# Tuning a nanobody against a plant phosphoglycerate mutase family protein

The target, a phosphoglycerate mutase family protein from land plants: MEEERSPPPLKNCYWVLRHGRSVPNEIGLIVSHKSNGTLPQHGLAEGGFVQAKAAGEIFLKQLEEHGSFKNVAICSSPFTRTMETANCVAEVLKRAYENLEIKVLDELRERYFGPALELQSHLHYAEIWEIDARNPLVGPEGGESVADVAKRVAAVIPQLELQHEGYAILLVSHGDTLQILQTITKAAEVSRIKTDSEEYVSILSQHRKFALLTGELRRLA

The starting nanobody: EVQLVESGGGLVKPGGSLRLSCAASGFTFSDYAMAWFRQAPGKEREFVSAISIGGNTYYARSVKGRFTISRDNAKNSLYLQMNSLRAEDTAVYYCAARKWRDDDPGYVGKEYWGQGTLVTVSS

Modelled complex:
């Protein structure tokens, strides 16, 4: 009989932040491939900058409430909308943290929805939601399944734990990616669930219950 | 109650120009991002151009430099100036109105579509 074990205690405190309202959000365009997501024109909308600055203020307040962190790290997806969000937060935090750095982690990029859906109407997301609910191991053609994203984001916190101690770490990313990260993080808190089990598949199919609004800051762990 | 009515389509020779209009009613036009999509026979609808509520413009690579999107919030109207038309621009052109909702995480904004106007570019 194999006994499941709790993961080791984290050495750092983690928050997640979904990028502010973006131009793709406003015009209803799927921008999910890195070659498009990194273009300057696919960054934040005006309201998105307002959201990002507000998130920075909320984050700073929460850091003060949790105690004195000597070091804060911001990790961001390479997409323009997430980098612009991270920069807004960094500007707010400069009032209190001199050793602030922004790291770009490719693992935090948005879920790729495939070439057929890239630059198409966001109304196509309903098709993806049906796939996710039925079988999160299946993705849109040429794109990523929920399980594919889970695999790549699963390494993010372990890698940061190897390199940091006593940090407050902010992960700036996207809707689906952060939903999935939260899903697997909560599963790991209870027990280590095998990645090919029916229980893991069931948990992944429910990732949308961890949805964030644009510009929403949430404590992860 | 919401209506988007496209007009200005027609037959034009390659290299010619057309100006499409979209008249909007039944919603607060200035709160919506506006877009043009097109659908050629037997193909999926594809993005052409968009203009944000702040007036920033966006173009598909295939039309950039040839098409110009604009809006007139006082007239509740969206426009697409199409120059240097090519045979591959032949399609039904649709006006779309889109409003992001900051209180909805689901990626589903409110979206309205017109019935389309046919543009035929023929030698």
């Amino acid at each position: 009989m194999e006994e499941e074990r709790s993961p080791p205690p984290l050495k750092n405190c983690y928050w997640v932040l979904r990028h502010g309202r973006s131009v793709p959000n406003e015009i209803g365009l799927i921008v999910s491939h890195k070659s498009n997501g990194t273009l300057p024109q696919h960054g934040l909308a005006e309201g998105g900058f307002v959201q990002a600055k507000a998130a920075g203020e909320i984050f700073l307040k929460q850091l003060e409430e949790h105690g004195s962190f000597k070091n804060v790290a911001i990790c961001s997806s390479p997409f323009t909308r997430t980098m612009e969000t991270a920069n807004c937060v960094a500007e707010v935090l400069k009032r209190a943290y001199e050793n602030l750095e922004i790291k770009v982690l490719d693992e935090l990029r948005e879920r790729y929805f495939g070439p057929a859906l890239e630059l198409q109407s966001h109304l196509h997301y309903a098709e993806i939601w049906e796939i996710d609910a039925r079988n999160p191991l299946v993705g849109p053609e040429g794109g990523e399944s929920v399980a594919d994203v889970a695999k790549r984001v699963a390494a993010v916190i372990p890698q940061l734990e190897l390199q940091h101690e006593g940090y407050a770490i902010l992960l700036v990313s996207h809707g689906d990616t952060l939903q999935i990260l939260q899903t697997i993080t909560k599963a790991a808190e209870v027990s280590r669930i095998k990645t090919d089990s029916e229980e893991y598949v069931s948990i992944l199919s429910q990732h949308r219950k961890f949805a964030l609004l644009t510009g929403e800051l949430r404590r992860l762990a | 109650e919401v209506q988007l009515v496209e007009s200005g389509g027609g037959l034009v020779k390659p290299g010619g120009s057309l100006r499409l209009s979209c008249a909007a009613s039944g919603f607060t036009f200035s709160d919506y991002a506006m877009a043009w999509f097109r659908q050629a026979p037997g193909k999926e609808r594809e993005f052409v151009s968009a203009i944000s509520i702040g007036g920033n413009t966006y173009y598909a690579r295939s039309v950039k430099g040839r098409f110009t999107i604009s809006r007139d919030n006082a007239k509740n109207s969206l426009y697409l100036q199409m120059n240097s038309l090519r045979a591959e621009d032949t399609a039904v052109y649709y006006c779309a109105a889109r409003k992001w909702r900051d209180d909805d995480p689901g990626y589903v904004g409110k979206e309205y579509w017109g019935q389309g106007t046919l543009v035929t570019v023929s030698s």

Residues are numbered sequentially along each chain, not by an antibody scheme. The site includes the target's stretch from Arg18 to Leu29, along with Gln51, a helix carrying His122, Leu123 and Trp129, and a loop from Ala211 to Thr214. The nanobody meets it mainly through CDR3, helped by CDR2. All structures and outcomes here are predictions from a structural model, plausible but untested by experiment.

## 1. Gly106Arg

What happens when arginine replaces this CDR3 glycine?

Result: Computed binding goes down. Like the glycine, the arginine only grazes the target's Trp129 and Arg208, so it may bring like charges together for little return. Neighboring contacts shuffle, and the binder's Glu111 loses its hydrogen bond to target His122.

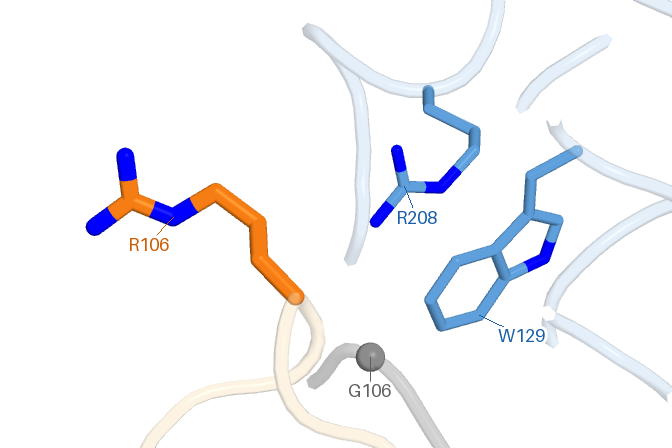
Gly106Arg, with the old residue in gray, the new one in orange, and target Trp129 and Arg208 in blue. In every panel, a dashed line is a polar contact in that particular model; the text goes by what most predictions agree on, which may be fewer bonds.

## 2. Val108Pro

How does CDR3 respond to proline at position 108?

Result: Computed binding drops sharply, and the mutant cannot be placed reliably on the target. The valine only brushes target Trp129, so the likelier cause is the backbone, which proline constrains and deprives of an amide hydrogen.

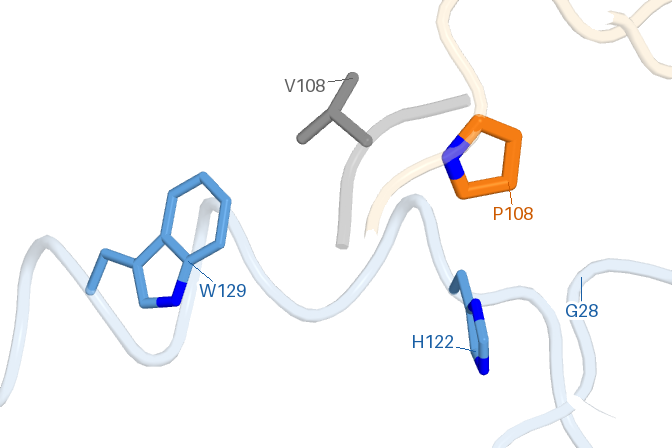
Val108Pro near target Gly28, His122 and Trp129.

## 3. Pro105Ile/Gly109His

What if two CDR3 residues grow together?

Result: This mutant is expected to be a much weaker binder. Pro105 rests against target Ala211 and Leu213 and makes a backbone hydrogen bond to Arg18, while the binder's Gly109 hardly reaches target His122. With both replaced, no convincing complex emerges, and their effects cannot be separated.

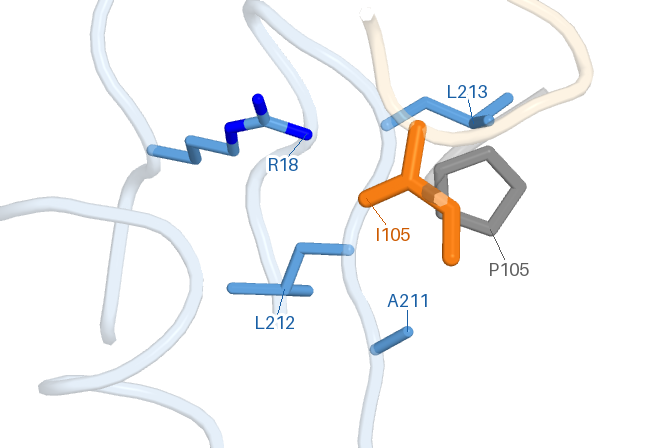
Pro105Ile with target Arg18, Ala211, Leu212 and Leu213.

## 4. Pro105Ala

What does a small alanine do at position 105?

Result: Computed binding falls steeply, again without a dependable binding mode. Proline's ring may both fill the space beside target Ala211 and Leu213 and hold CDR3 in shape.

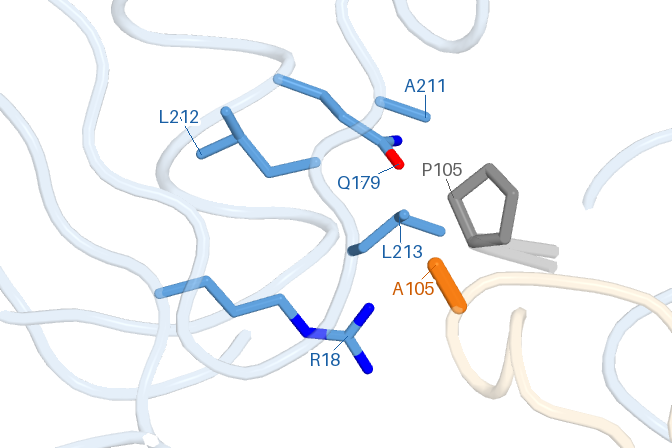
Pro105Ala with target Arg18, Gln179 and Ala211 to Leu213.

## 5. Glu111Ile

How does a hydrophobic residue compare with this CDR3 glutamate?

Result: A weaker binder is expected. Isoleucine keeps the contact with target Leu123 but cannot make glutamate's hydrogen bond to His122, which may explain the loss.

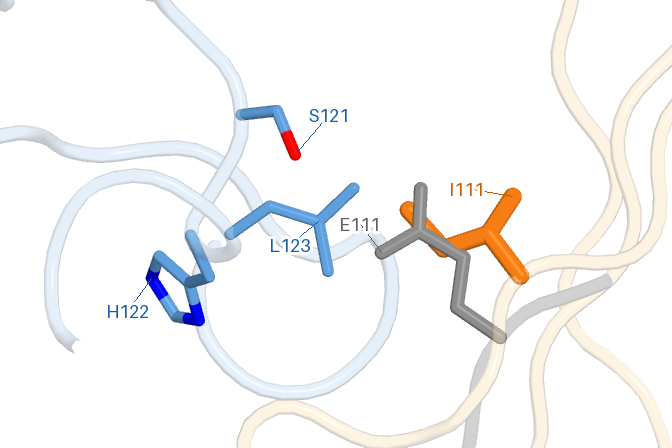
Glu111Ile beside target Ser121, His122 and Leu123.

## 6. Ala50Tyr

What follows from an aromatic ring at position 50 in CDR2?

Result: Computed binding goes far down. Alanine sits against target Ile27, whereas the tyrosine mutant finds no clear fit, suggesting too little room for a ring.

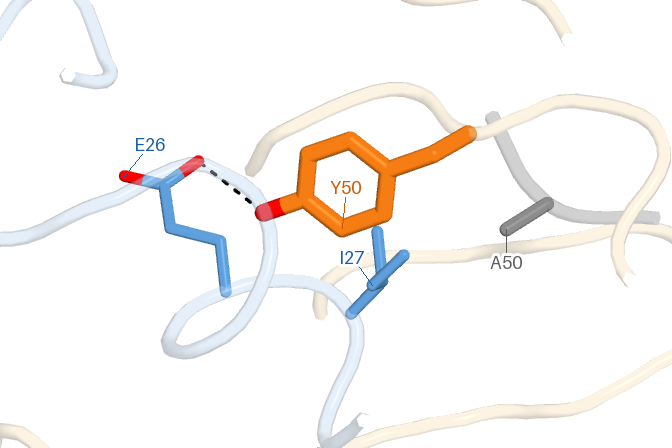
Ala50Tyr beside target Glu26 and Ile27.

## 7. Glu111Tyr

How does tyrosine fare at position 111?

Result: Computed binding goes up, and this mutant replaces the starting design as the current lead. Tyrosine keeps the contact with target Leu123 and trades the His122 hydrogen bond for bonds to the backbone of Ile27 and Gly28. Unlike isoleucine, it offers a polar tip as well as a packing surface, which may suit this spot. Elsewhere, binder Tyr58 gains contacts with target Gln41 and His42, and binder Val108 with Leu123.

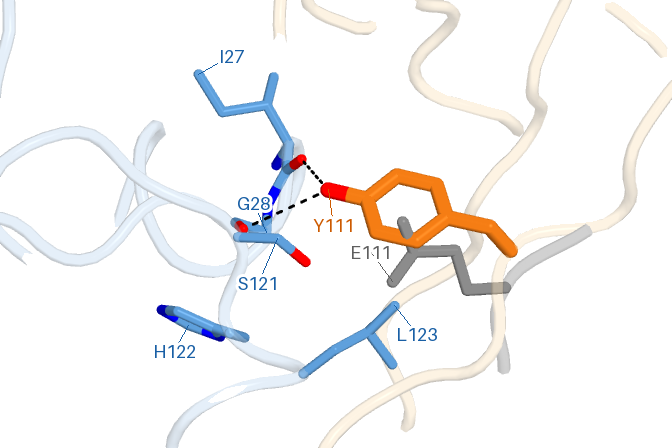
Glu111Tyr with target Ile27, Gly28, His122 and Leu123.

## 8. Pro105Phe

What if phenylalanine takes position 105?

Result: The mutant is expected to bind more weakly than the current lead. Proline touches target Ala211, Leu212 and Leu213, but the larger ring keeps only Ala211. The salt bridge from binder Asp102 to target Arg21 also disappears, hinting that CDR3 shifts.

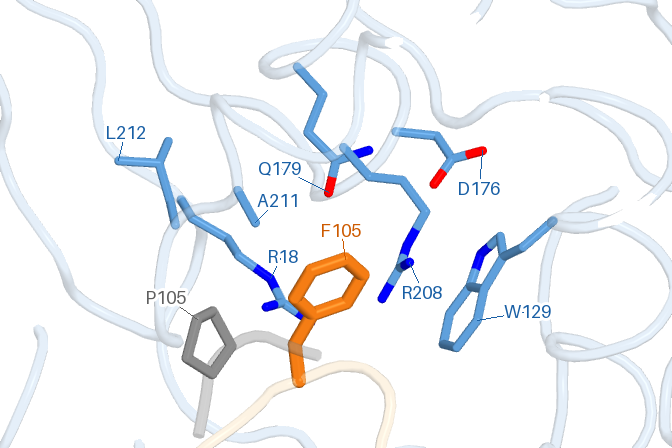
Pro105Phe amid target Arg18, Trp129, Ala211 and Leu212.

## 9. Pro105Trp/Val108Leu

What comes of enlarging two hydrophobic CDR3 residues?

Result: Computed binding goes down substantially. Tryptophan retains proline's contacts and adds a backbone hydrogen bond to target Arg18. However, leucine keeps target Trp129 while losing Leu123, and binder Asp102 loses its bond to target Gln51. Either replacement could be responsible.

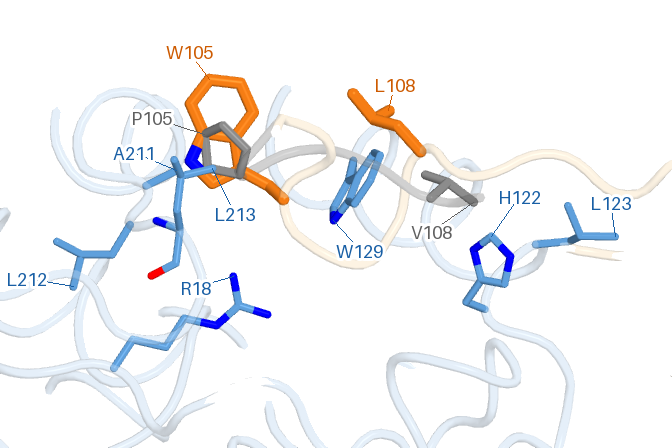
Pro105Trp/Val108Leu with target Arg18, Leu123, Trp129 and Ala211 to Leu213.

## 10. Ile53Pro

How does CDR2 respond to proline at position 53?

Result: A stronger binder is expected, and Ile53Pro joins Glu111Tyr in the current lead. Isoleucine only skims target Glu26, while proline settles against it, and binder Tyr58 gains a hydrogen bond to target His42. Proline may steady a turn that fits this surface.

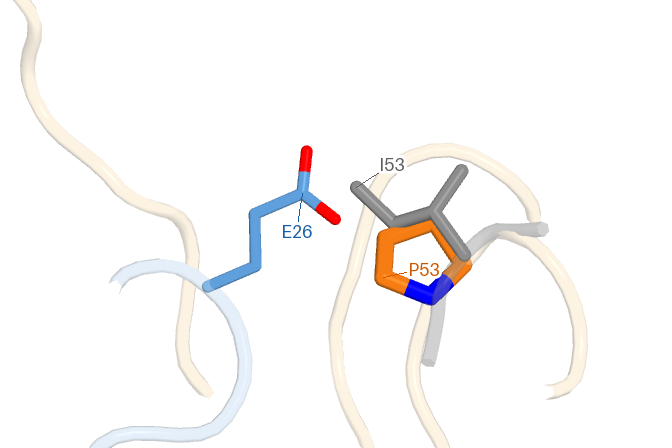
Ile53Pro beside target Glu26.

## 11. Asn56Ile/Tyr58His

What happens when CDR2 takes an isoleucine and a histidine together?

Result: Computed binding rises, and both replacements enter the current lead. Isoleucine meets target Val23 as asparagine does, perhaps as a better hydrophobic match. Histidine keeps tyrosine's contacts with target Ile27 and Leu29 but gives up Val23, Gln41 and His42, and binder Phe47 leaves Leu29. These contacts do not readily explain the gain, and neither replacement can be credited alone.

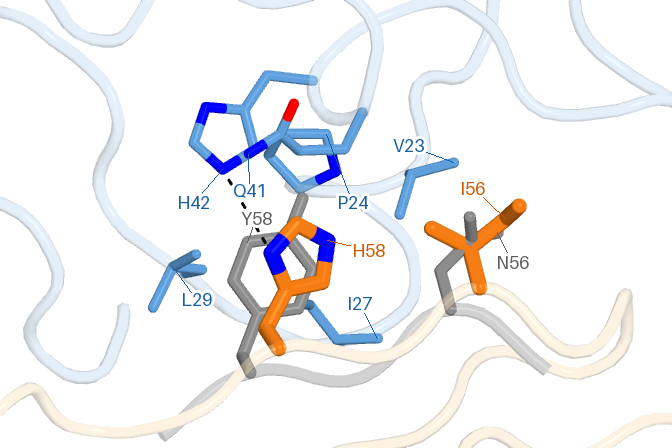
Asn56Ile/Tyr58His with target Val23, Ile27, Leu29, Gln41 and His42.

## 12. Asp102Glu/Tyr111Ser

What about a longer acid at 102 and a smaller residue at 111?

Result: This is expected to be a far weaker binder, with no trustworthy placement on the target. Asp102 forms a salt bridge with target Arg21 and a hydrogen bond to Gln51, while binder Tyr111 now simply leans on target Leu123. Glutamate may overreach, serine may fall short, or both.

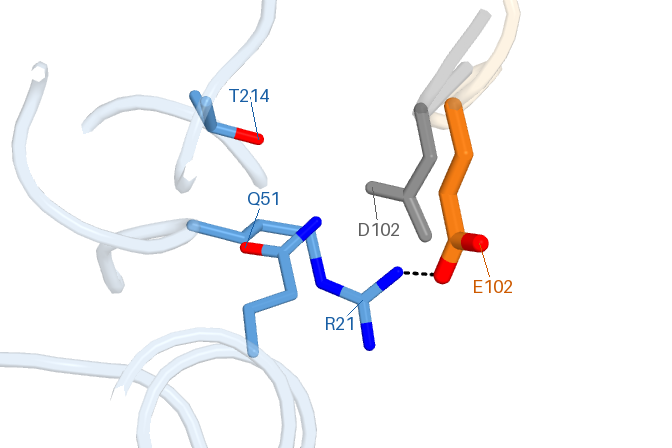
Asp102Glu with target Arg21, Gln51 and Thr214.

## 13. His58Tyr/Pro105Trp

What if tyrosine returns to 58 alongside tryptophan at 105?

Result: Computed binding falls a long way. Tyrosine regains target Val23, Gln41 and His42, and tryptophan preserves proline's partners, so more contacts need not mean better predicted binding. As in mutant 9, which also carries Trp105, binder Asp102 loses its bond to target Gln51. That casts suspicion on tryptophan without isolating it.

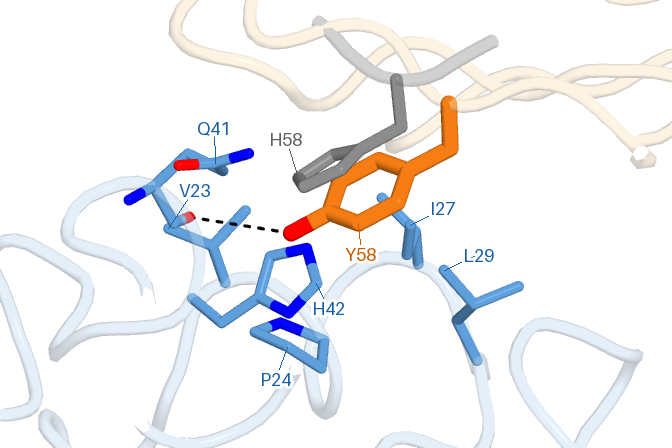
His58Tyr with target Val23, Ile27, Leu29, Gln41 and His42.

## 14. Ser52Arg

How does arginine compare with this CDR2 serine?

Result: A much weaker binder is predicted, and its bound position is uncertain. Serine lies at the edge of contact with target Val23, Glu26 and Ile27. Arginine could in principle pair with Glu26, but probably lacks the space.

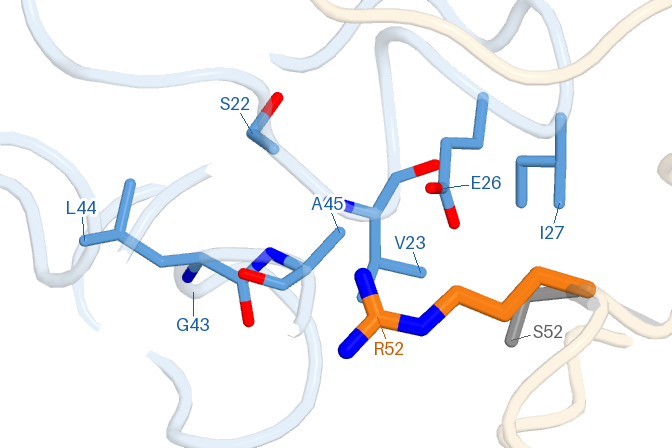
Ser52Arg, laid onto the earlier design's pose, near target Val23, Glu26 and Ile27.

## 15. Trp100Thr/Gly106Asp

What do threonine at 100 and an acid at 106 do to CDR3?

Result: Computed binding goes down heavily, although aspartate forms a new salt bridge with target Arg208. Tryptophan spans target Arg21, Asn25, Glu26 and Thr214, whereas threonine reaches only Glu26. The hydrogen bonds from binder Asp102 and Pro105 to target Gln51 and Arg18 also vanish.

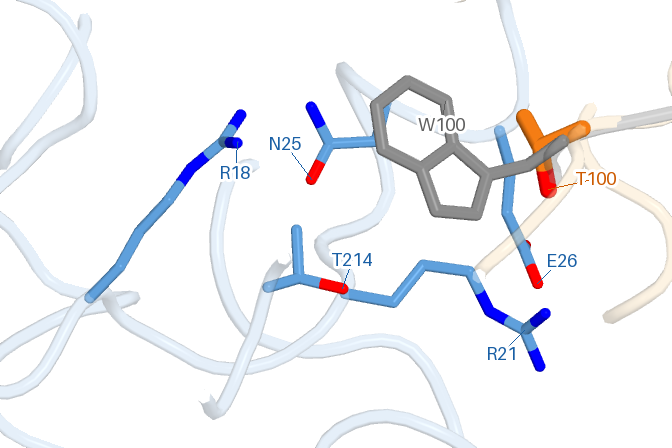
Trp100Thr with target Arg18, Arg21, Asn25, Glu26 and Thr214.

## 16. Trp100Thr

What does the threonine do by itself?

Result: It too is expected to make a far weaker binder, this time without a well-defined complex. Removing tryptophan's broad surface thus appears sufficient for a large loss.

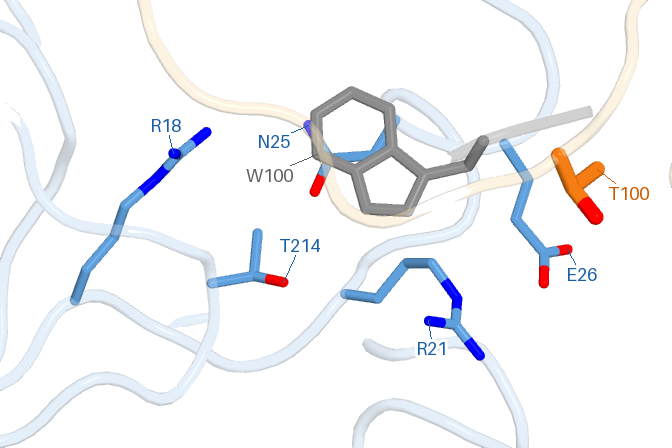
Trp100Thr alone, near target Arg21, Asn25, Glu26 and Thr214.

## 17. Arg98Tyr

What changes when tyrosine replaces this CDR3 arginine?

Result: Computed binding holds about level, and the current lead keeps arginine. Both residues lie against target Ile27 and Gly28 and hydrogen-bond to the Asn25 backbone. Tyrosine loses the bond to the Glu26 backbone but adds packing with Glu26 and His122. Elsewhere, contacts gained around target Leu123 may offset those lost around Ile27.

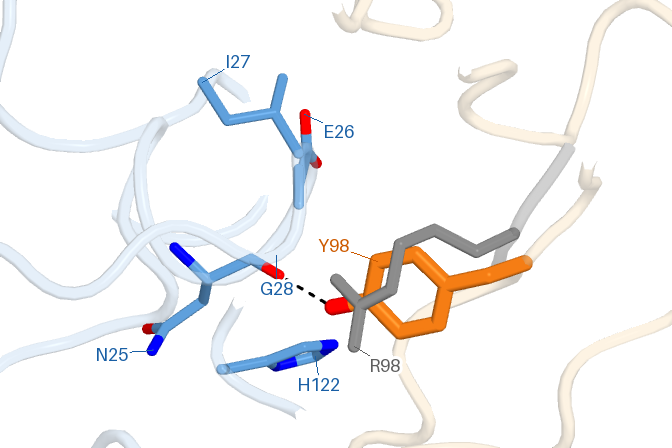
Arg98Tyr with target Asn25 to Gly28 and His122.

## What this target wants

The best design carries Ile53Pro/Asn56Ile/Tyr58His/Glu111Tyr. Its interface is confidently modelled, and it is expected to be a much stronger binder than the start.

Its sequence: EVQLVESGGGLVKPGGSLRLSCAASGFTFSDYAMAWFRQAPGKEREFVSAISPGGITHYARSVKGRFTISRDNAKNSLYLQMNSLRAEDTAVYYCAARKWRDDDPGYVGKYYWGQGTLVTVSS

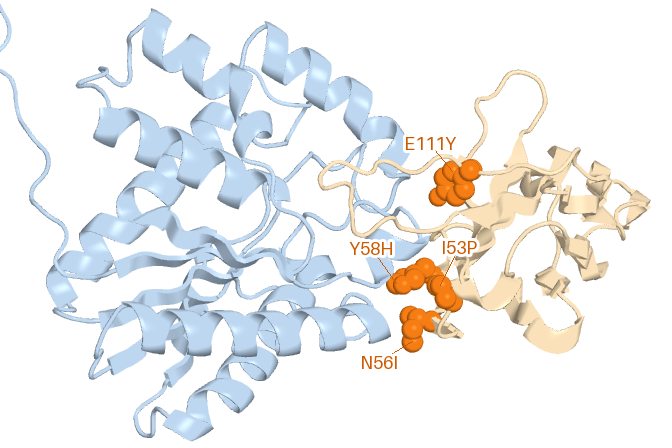
The whole final complex, with the target in pale blue, the binder in pale orange and the side chains that differ from the start as orange spheres.

In CDR3, the predictions favor a broad tryptophan at 100 across target Arg21, Asn25, Glu26 and Thr214, and proline at 105 against Ala211 to Leu213. Aspartate at 102 seems worth keeping for its links to target Arg21 and Gln51, though it is never changed alone. Valine at 108 and tyrosine at 111 cover the helix around target Leu123, while position 98 accepts arginine or tyrosine, both able to bond to the target's backbone.

In CDR2, they favor small residues at 50 and 52, proline at 53 against target Glu26, and the pairing of Ile56 and His58 over the target's hydrophobic Val23, Ile27 and Leu29.

They argue against bulk at 50 or 52, shrinking Trp100, replacing Pro105, arginine at 106, proline at 108 and isoleucine at 111. A new contact or salt bridge is unlikely to pay off if the central CDR3 contacts are lost along the way.